Engineer: The target is bacterial coenzyme PQQ synthesis protein D, or PqqD: MNLNQTVIFVETVFAQKVDGEMVLLDMESENYFGLDEVGTAIWQAMQEYGTLQEVFNALLEQYAVEEEVLKKDLSDFVDKLVESGLVEVKEN

Our starting nanobody is: QVQLQESGGGLVQPGGSLRLSCAASGFTFSDYLMSWVRQAPGEGREWVSVISKSGDSAYYVDSVKGRFTIARDNVKNTLYLLMDSLKSDDTAVYYCAKIPRLDVDGLKQYWGQGTQVTVSS

Co-folded model of the target and the binder:
Amino acid sequence: MNLNQTVIFVETVFAQKVDGEMVLLDMESENYFGLDEVGTAIWQAMQEYGTLQEVFNALLEQYAVEEEVLKKDLSDFVDKLVESGLVEVKEN
Amino acid sequence: QVQLQESGGGLVQPGGSLRLSCAASGFTFSDYLMSWVRQAPGEGREWVSVISKSGDSAYYVDSVKGRFTIARDNVKNTLYLLMDSLKSDDTAVYYCAKIPRLDVDGLKQYWGQGTQVTVSS
């Protein structure tokens, strides 16, 4: 993961929030996944902001978390989404 | 080992009702969102409903809103789908599904064997 990257949401992925947790359905593969509260917050921030740097900055202001911890958590989450085919990343 | 066993399907007339059950074992049931998924002959799978861990909140696909009710019993580790006002379009195999947690379960998908619901006059 590179903070200059932008997340591209895969158009065949349907997302629905249930009691504060996001559930993702990939309509093409017919697989589905649940995100916990932290993952849901990151997913929603990625939809609102442009680059991963902007997402990182927004989350850092919103949560009482150390910069290194947030950077690792964001990186791990985005990498899992890309690996699962739920998002793509675009270089600037 | 995750096990999901659906039951309660059958043949009903249009306008009839059925109650589906799913017995779950091999995981901590109350830690997971659960869902019902259906597949009509020759079609892809359709996401019918999802229920929160506590059972207090649910999502329904538009075609079943007001007719179907999802419920769970976290003591008995059982998921339910109450189907009312059944239509021929509801004919399908209904699967109980554990919604995998992306960071714990990865890409694994967990389904039962399914129970057949047939709505025919």

Where does it sit?

Analyst: It covers target strands including V18 and N31 to L35, and reaches a helix around K80. Numbering is sequential along each chain, not an antibody scheme. Structures and outcomes alike come from comparing predicted interfaces, not from measurement. Mutated residues are always the nanobody's, and the residues they touch are the target's.

Engineer: The first trial is S35T in CDR1, where serine grazes Y32. What happens?

Analyst: Computed binding is about level, so the starting design remains the current lead. Threonine also only grazes Y32.

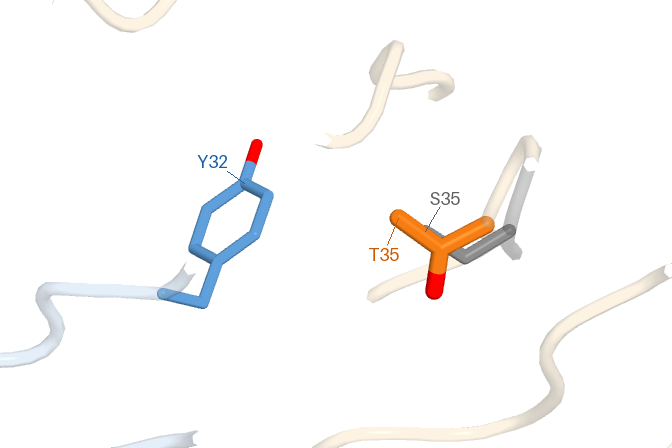
S35T beside target Y32, with the old side chain gray, the new one orange and target residues blue. These views use one predicted model apiece and draw its polar contacts as dashes; the text goes by what most predictions agree on, which may be fewer bonds.

Engineer: What about P100M in CDR3? Proline rests on Y32 and F33, with a backbone hydrogen bond to G34.

Analyst: It is computed to be favorable and becomes the current lead. Methionine contacts N31 and F33, and its backbone pairs with both Y32 and G34. Proline lacks an amide hydrogen, so replacing it probably completes the strand pairing.

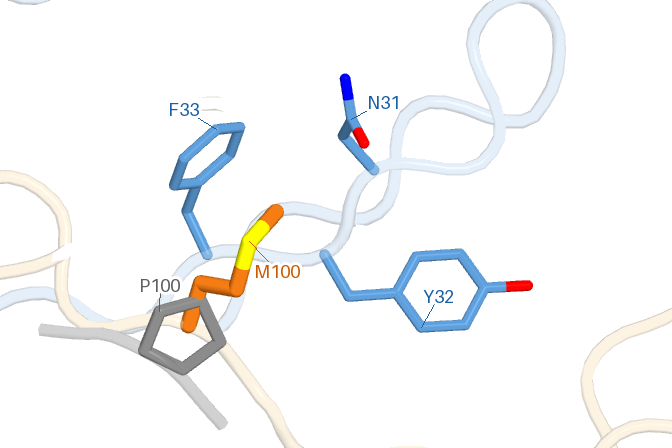
P100M with target N31, Y32 and F33.

Engineer: Next come R101Y, K108A and Q109S. R101 brushes G34, K108 brushes N31, and Q109 lies against N31, hydrogen bonding to it and Y32.

Analyst: Computed binding goes down sharply. Y101 gains a hydrogen bond to E21, but positions 100 and 109 stop packing against N31. That loss may matter, though no mutation is isolated.

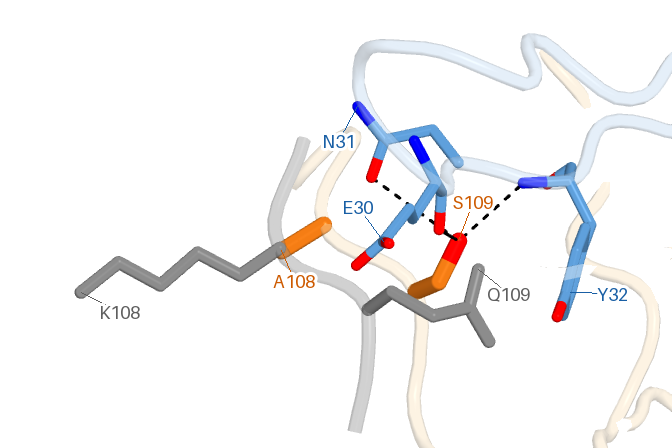
Q109S and K108A with target E30, N31 and Y32.

Engineer: And I51E, S57W and L102I? I51 skims V18, S57 contacts D19, and L102 nestles among F33, L35, K80 and L81.

Analyst: The set is computed to be strongly unfavorable. E51 has no steady contact, W57 meets Q16 and V18, and I102 misses L81. Poorer helix packing or a disturbed CDR2 could be responsible.

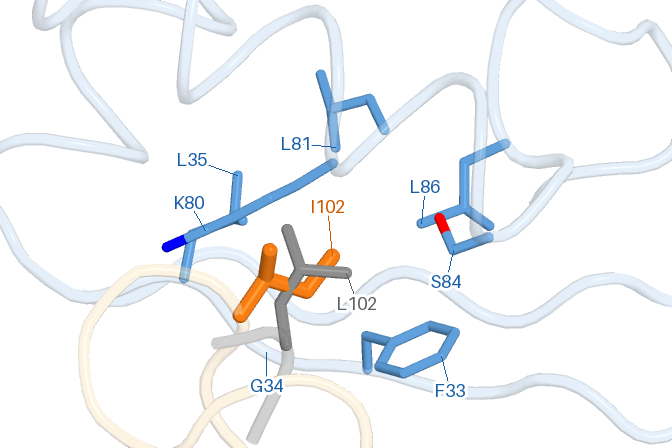
L102I amid target F33, L35, K80 and L81.

Engineer: How about Y59L with K108N? Y59 in CDR2 touches Q16, while K108 hardly reaches N31.

Analyst: Computed binding goes up, and both enter the current lead. L59 contacts Q16 and V18, N108 stays peripheral, and binder L102 gains target F77. Leucine plausibly suits the nonpolar V18, but either mutation could contribute.

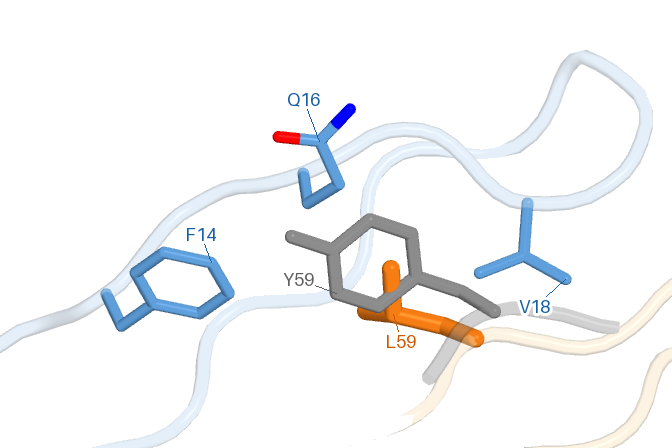
Y59L with target F14, Q16 and V18.

Engineer: Then L59Y and M100P? L59 touches Q16 and V18; M100 contacts N31 and F33 and pairs with Y32 and G34.

Analyst: Computed binding falls steeply. Y59 lacks the V18 contact, and proline loses the backbone bond to Y32, consistent with strand pairing being important.

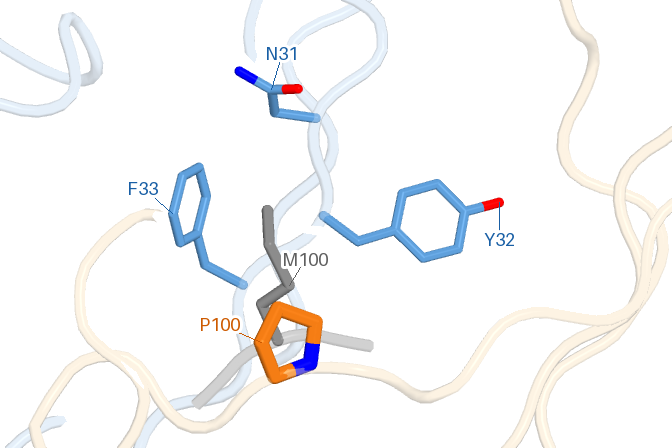
M100P with target N31, Y32 and F33.

Engineer: What of K98V, M100A and L107Q? K98 grazes Y32, M100 pairs with the strand, and L107 rests on S84 while its backbone bonds to N31.

Analyst: Together they are computed to be unfavorable. V98 still grazes Y32, A100 keeps the pairing but loses N31, and Q107 trades leucine's contacts for a hydrogen bond to E83. Reduced packing may be the cost.

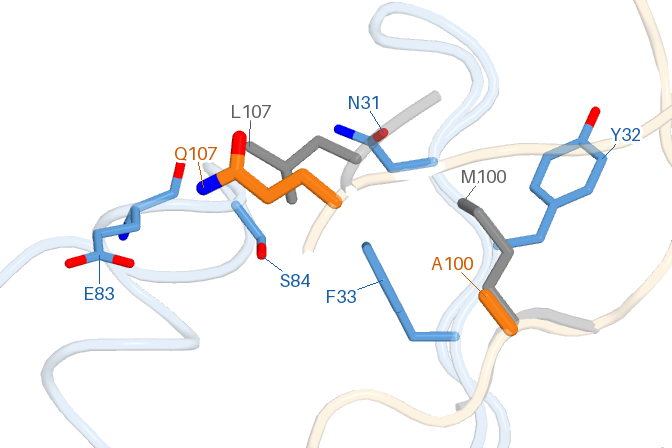
M100A and L107Q with target N31, Y32, F33, E83 and S84.

Engineer: Suppose M100P comes with L107G, starting from those same strand and S84 contacts?

Analyst: Computed binding goes down. Proline loses the Y32 backbone bond and F33 packing, and glycine merely skims F33. Both changes plausibly loosen CDR3's hold.

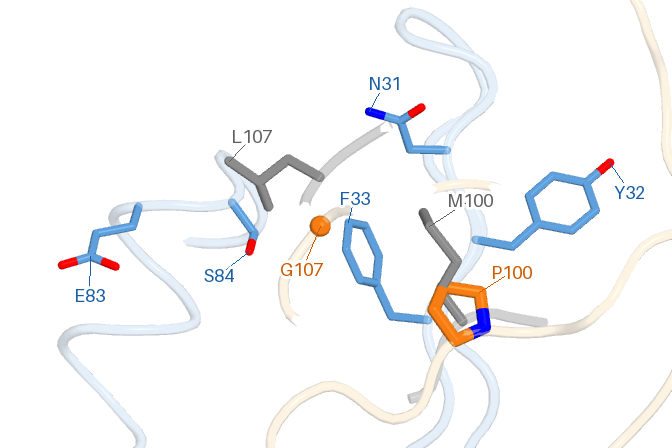
M100P and L107G with target N31, Y32, F33, E83 and S84.

Engineer: Next are S57A and I99P. S57 touches D19, and I99 sits against V23, Y32 and F33.

Analyst: That is computed to be highly unfavorable. The nanobody cannot be placed reliably, so its new contacts are unknown. Proline might distort CDR3 just where it joins the target strand.

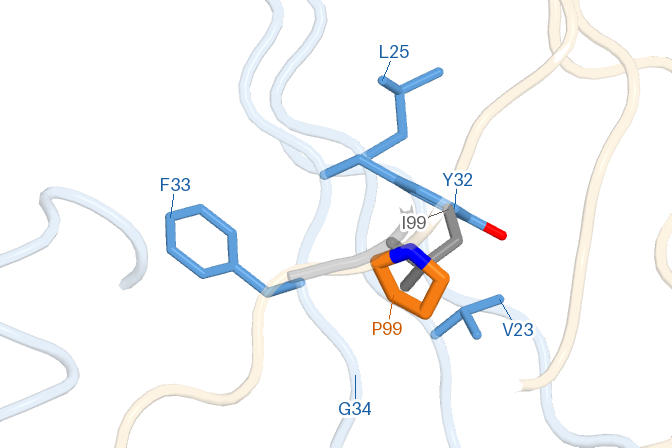
I99P with target V23, L25, Y32, F33 and G34.

Engineer: And I51L, S52T and L107I? I51 skims V18, S52 contacts D19, and L107 engages N31 and S84.

Analyst: Computed binding hardly moves, and the current lead stays. L51 has no steady contact, T52 shifts to V18, and I107 keeps both interactions. These conservative changes seem tolerated together.

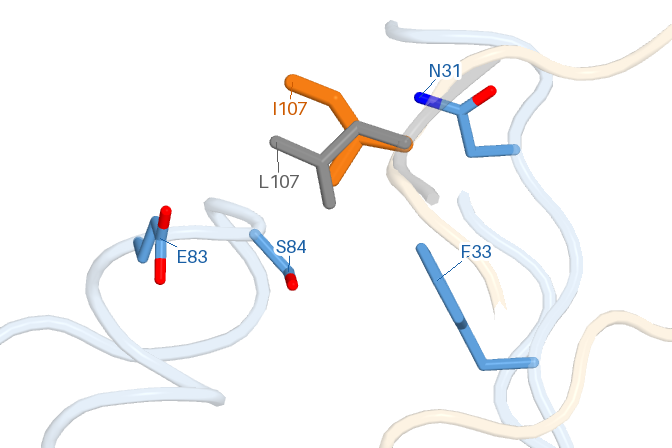
L107I with target N31, F33, E83 and S84.

Engineer: What do S52F, S57Y and Q109Y do? Both serines touch D19, and Q109 hydrogen bonds to N31 and Y32.

Analyst: Computed binding drops a long way. No dependable arrangement emerges, so crowding by three aromatic rings is only a guess.

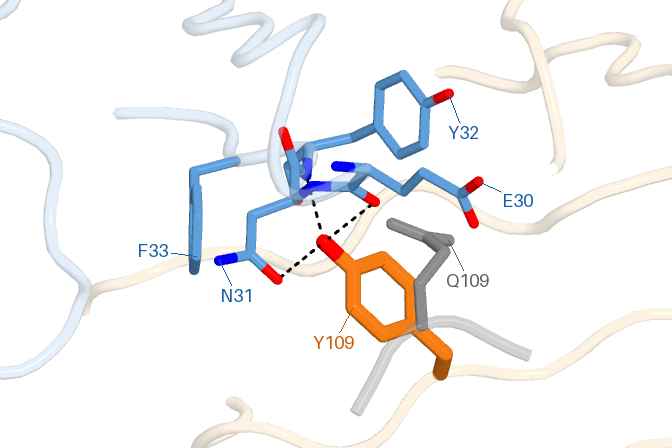
Q109Y with target E30, N31, Y32 and F33.

Engineer: How does L33F fare alone? That CDR1 leucine rests on V18.

Analyst: It is computed to be roughly neutral and is not kept. The ring spans V18, E21 and V23, but the wider contact brings no evident gain.

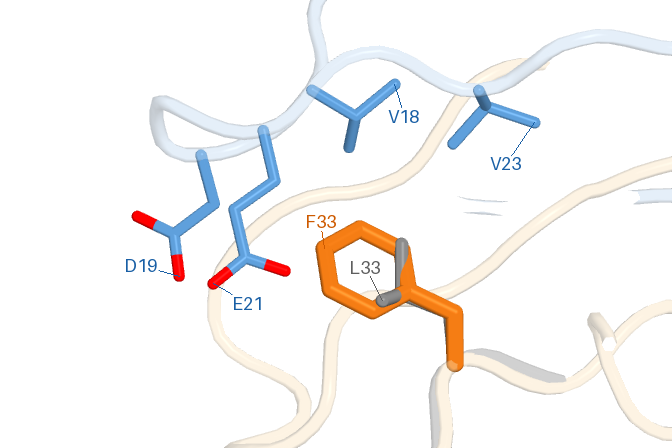
L33F with target V18, D19, E21 and V23.

Engineer: And S52R, where serine lies against D19?

Analyst: Computed binding goes down heavily. Arginine forms a salt bridge with D19, while binder L33 loses target V18. The contacts don't readily explain the drop; accommodating and desolvating a long charged side chain may cost more than the bridge returns.

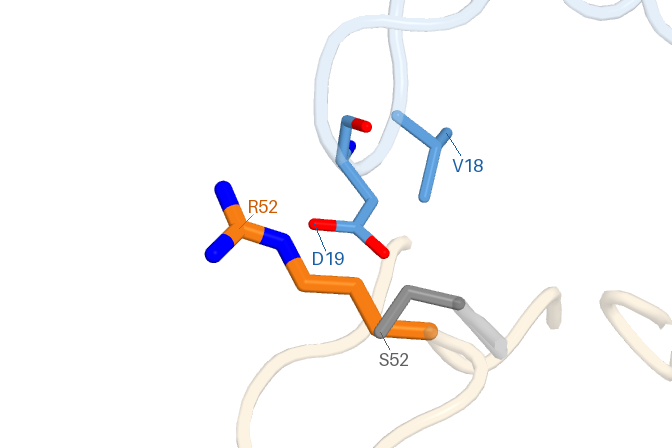
S52R with target V18 and D19.

Engineer: What about M100P with V104I? M100 pairs with Y32 and G34, while V104 has no stable contact.

Analyst: This pair is computed to be very unfavorable. I104 finds no partner either, so proline's missing bond to Y32 is the likelier cause.

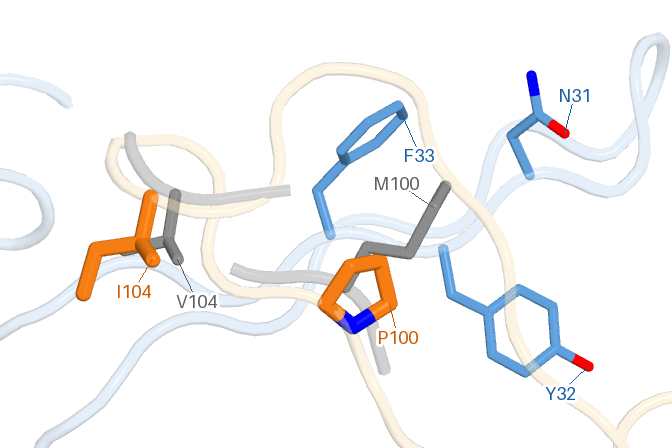
M100P and V104I with target N31, Y32 and F33.

Engineer: Then L33K, I51L and M100Y? L33 touches V18, I51 skims it, and the M100 side chain meets N31 and F33.

Analyst: Computed binding declines. K33 makes a salt bridge to E21 as binder K53 loses its own, and L51 has no steady contact. Y100 keeps the pairing but loses N31. The design may simply swap bridges while sacrificing packing.

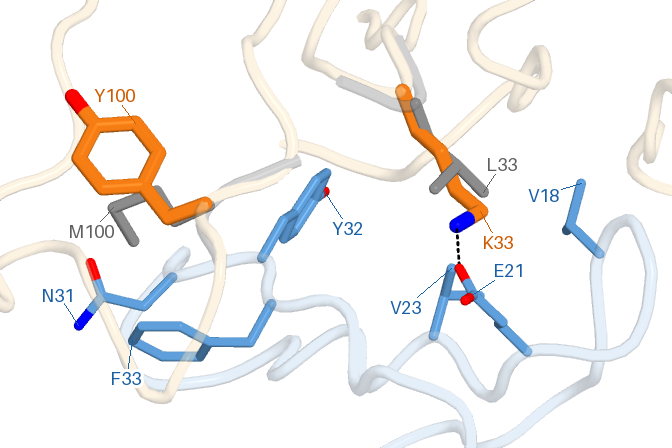
M100Y and L33K with target V18, E21, V23, N31, Y32 and F33.

Engineer: How about L59Y with M100N? Their side chains currently cover Q16 and V18, and N31 and F33, respectively.

Analyst: The combination is computed to be unfavorable. Backbone pairing survives, but Y59 misses V18 and N100 misses N31, suggesting that side-chain packing matters too.

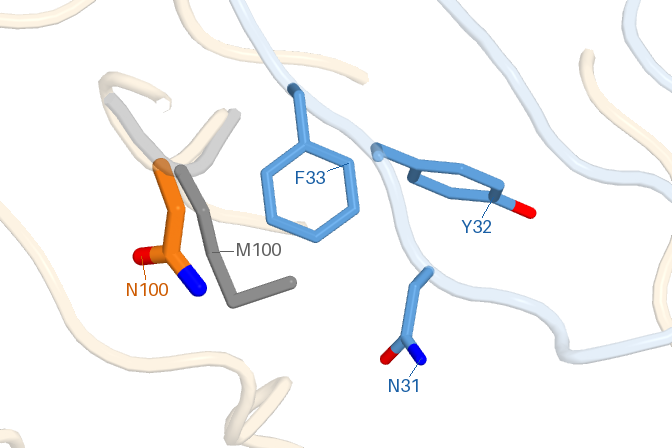
M100N with target N31, Y32 and F33.

Engineer: And K98I, L102W and Q109I? K98 grazes Y32, L102 sits among F33, L35, F77, K80 and L81, and Q109 bonds to N31 and Y32.

Analyst: Computed binding goes far down. I98 has no stable contact, W102 adds L86, and I109 loses glutamine's hydrogen bonds. Binder L107 also lets go of target N31 and S84. Lost polar bonds or displacement by tryptophan could explain it.

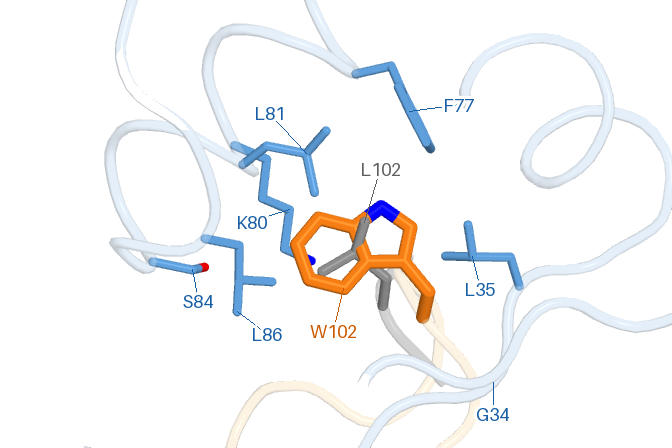
L102W amid target L35, F77, K80, L81 and L86.

Engineer: What about L33F, S35T and N108K? L33 rests on V18, S35 brushes Y32, and N108 brushes N31.

Analyst: Computed binding goes up, making this the current lead. Binder F33 covers V18, E21 and V23, T35 and K108 stay marginal, and binder Q109 and W111 gain packing against target Y32. L33F and S35T were each about neutral alone, so the benefit may come from the combination or the restored lysine.

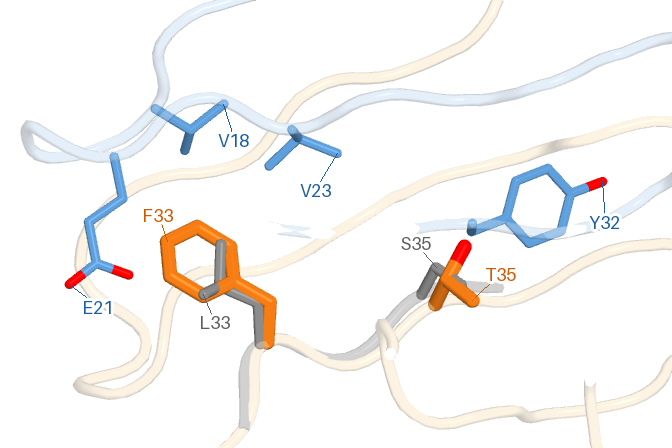
L33F and S35T with target V18, E21, V23 and Y32.

Engineer: Which design is best overall?

Analyst: That one, with computed binding far above the start. It carries L33F, S35T, Y59L and P100M: QVQLQESGGGLVQPGGSLRLSCAASGFTFSDYFMTWVRQAPGEGREWVSVISKSGDSALYVDSVKGRFTIARDNVKNTLYLLMDSLKSDDTAVYYCAKIMRLDVDGLKQYWGQGTQVTVSS

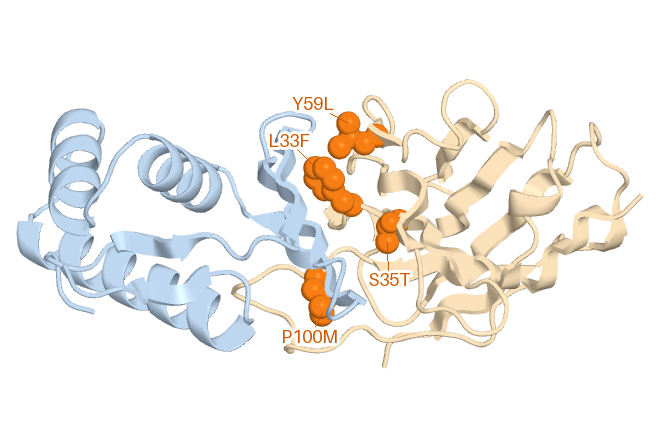
The final complex, with the target pale blue, the binder pale orange and side chains that differ from the start as orange spheres.

Engineer: So what does this target want from a binder?

Analyst: The predictions favor a CDR3 whose backbone pairs with target Y32 and G34, with methionine at binder position 100 adding packing. Around it they favor nonpolar I99 on the target's aromatic rings, L102 between strand and helix, leucine or isoleucine at 107, and a hydrogen-bonding Q109. Near target V18, the best design has hydrophobic residues at binder positions 33 and 59, a small residue at 52, and K53 bridging to target E21. Framework W47 and W111 lie against target Y32, and R45 engages target E30.

The predictions disfavor proline at 100 and arginine at 52. Proline at 99, aromatics at 52 or 57, and replacements at 102 or 109 also look risky, though they appear only alongside other mutations. An extra contact or salt bridge does not by itself mean better computed binding.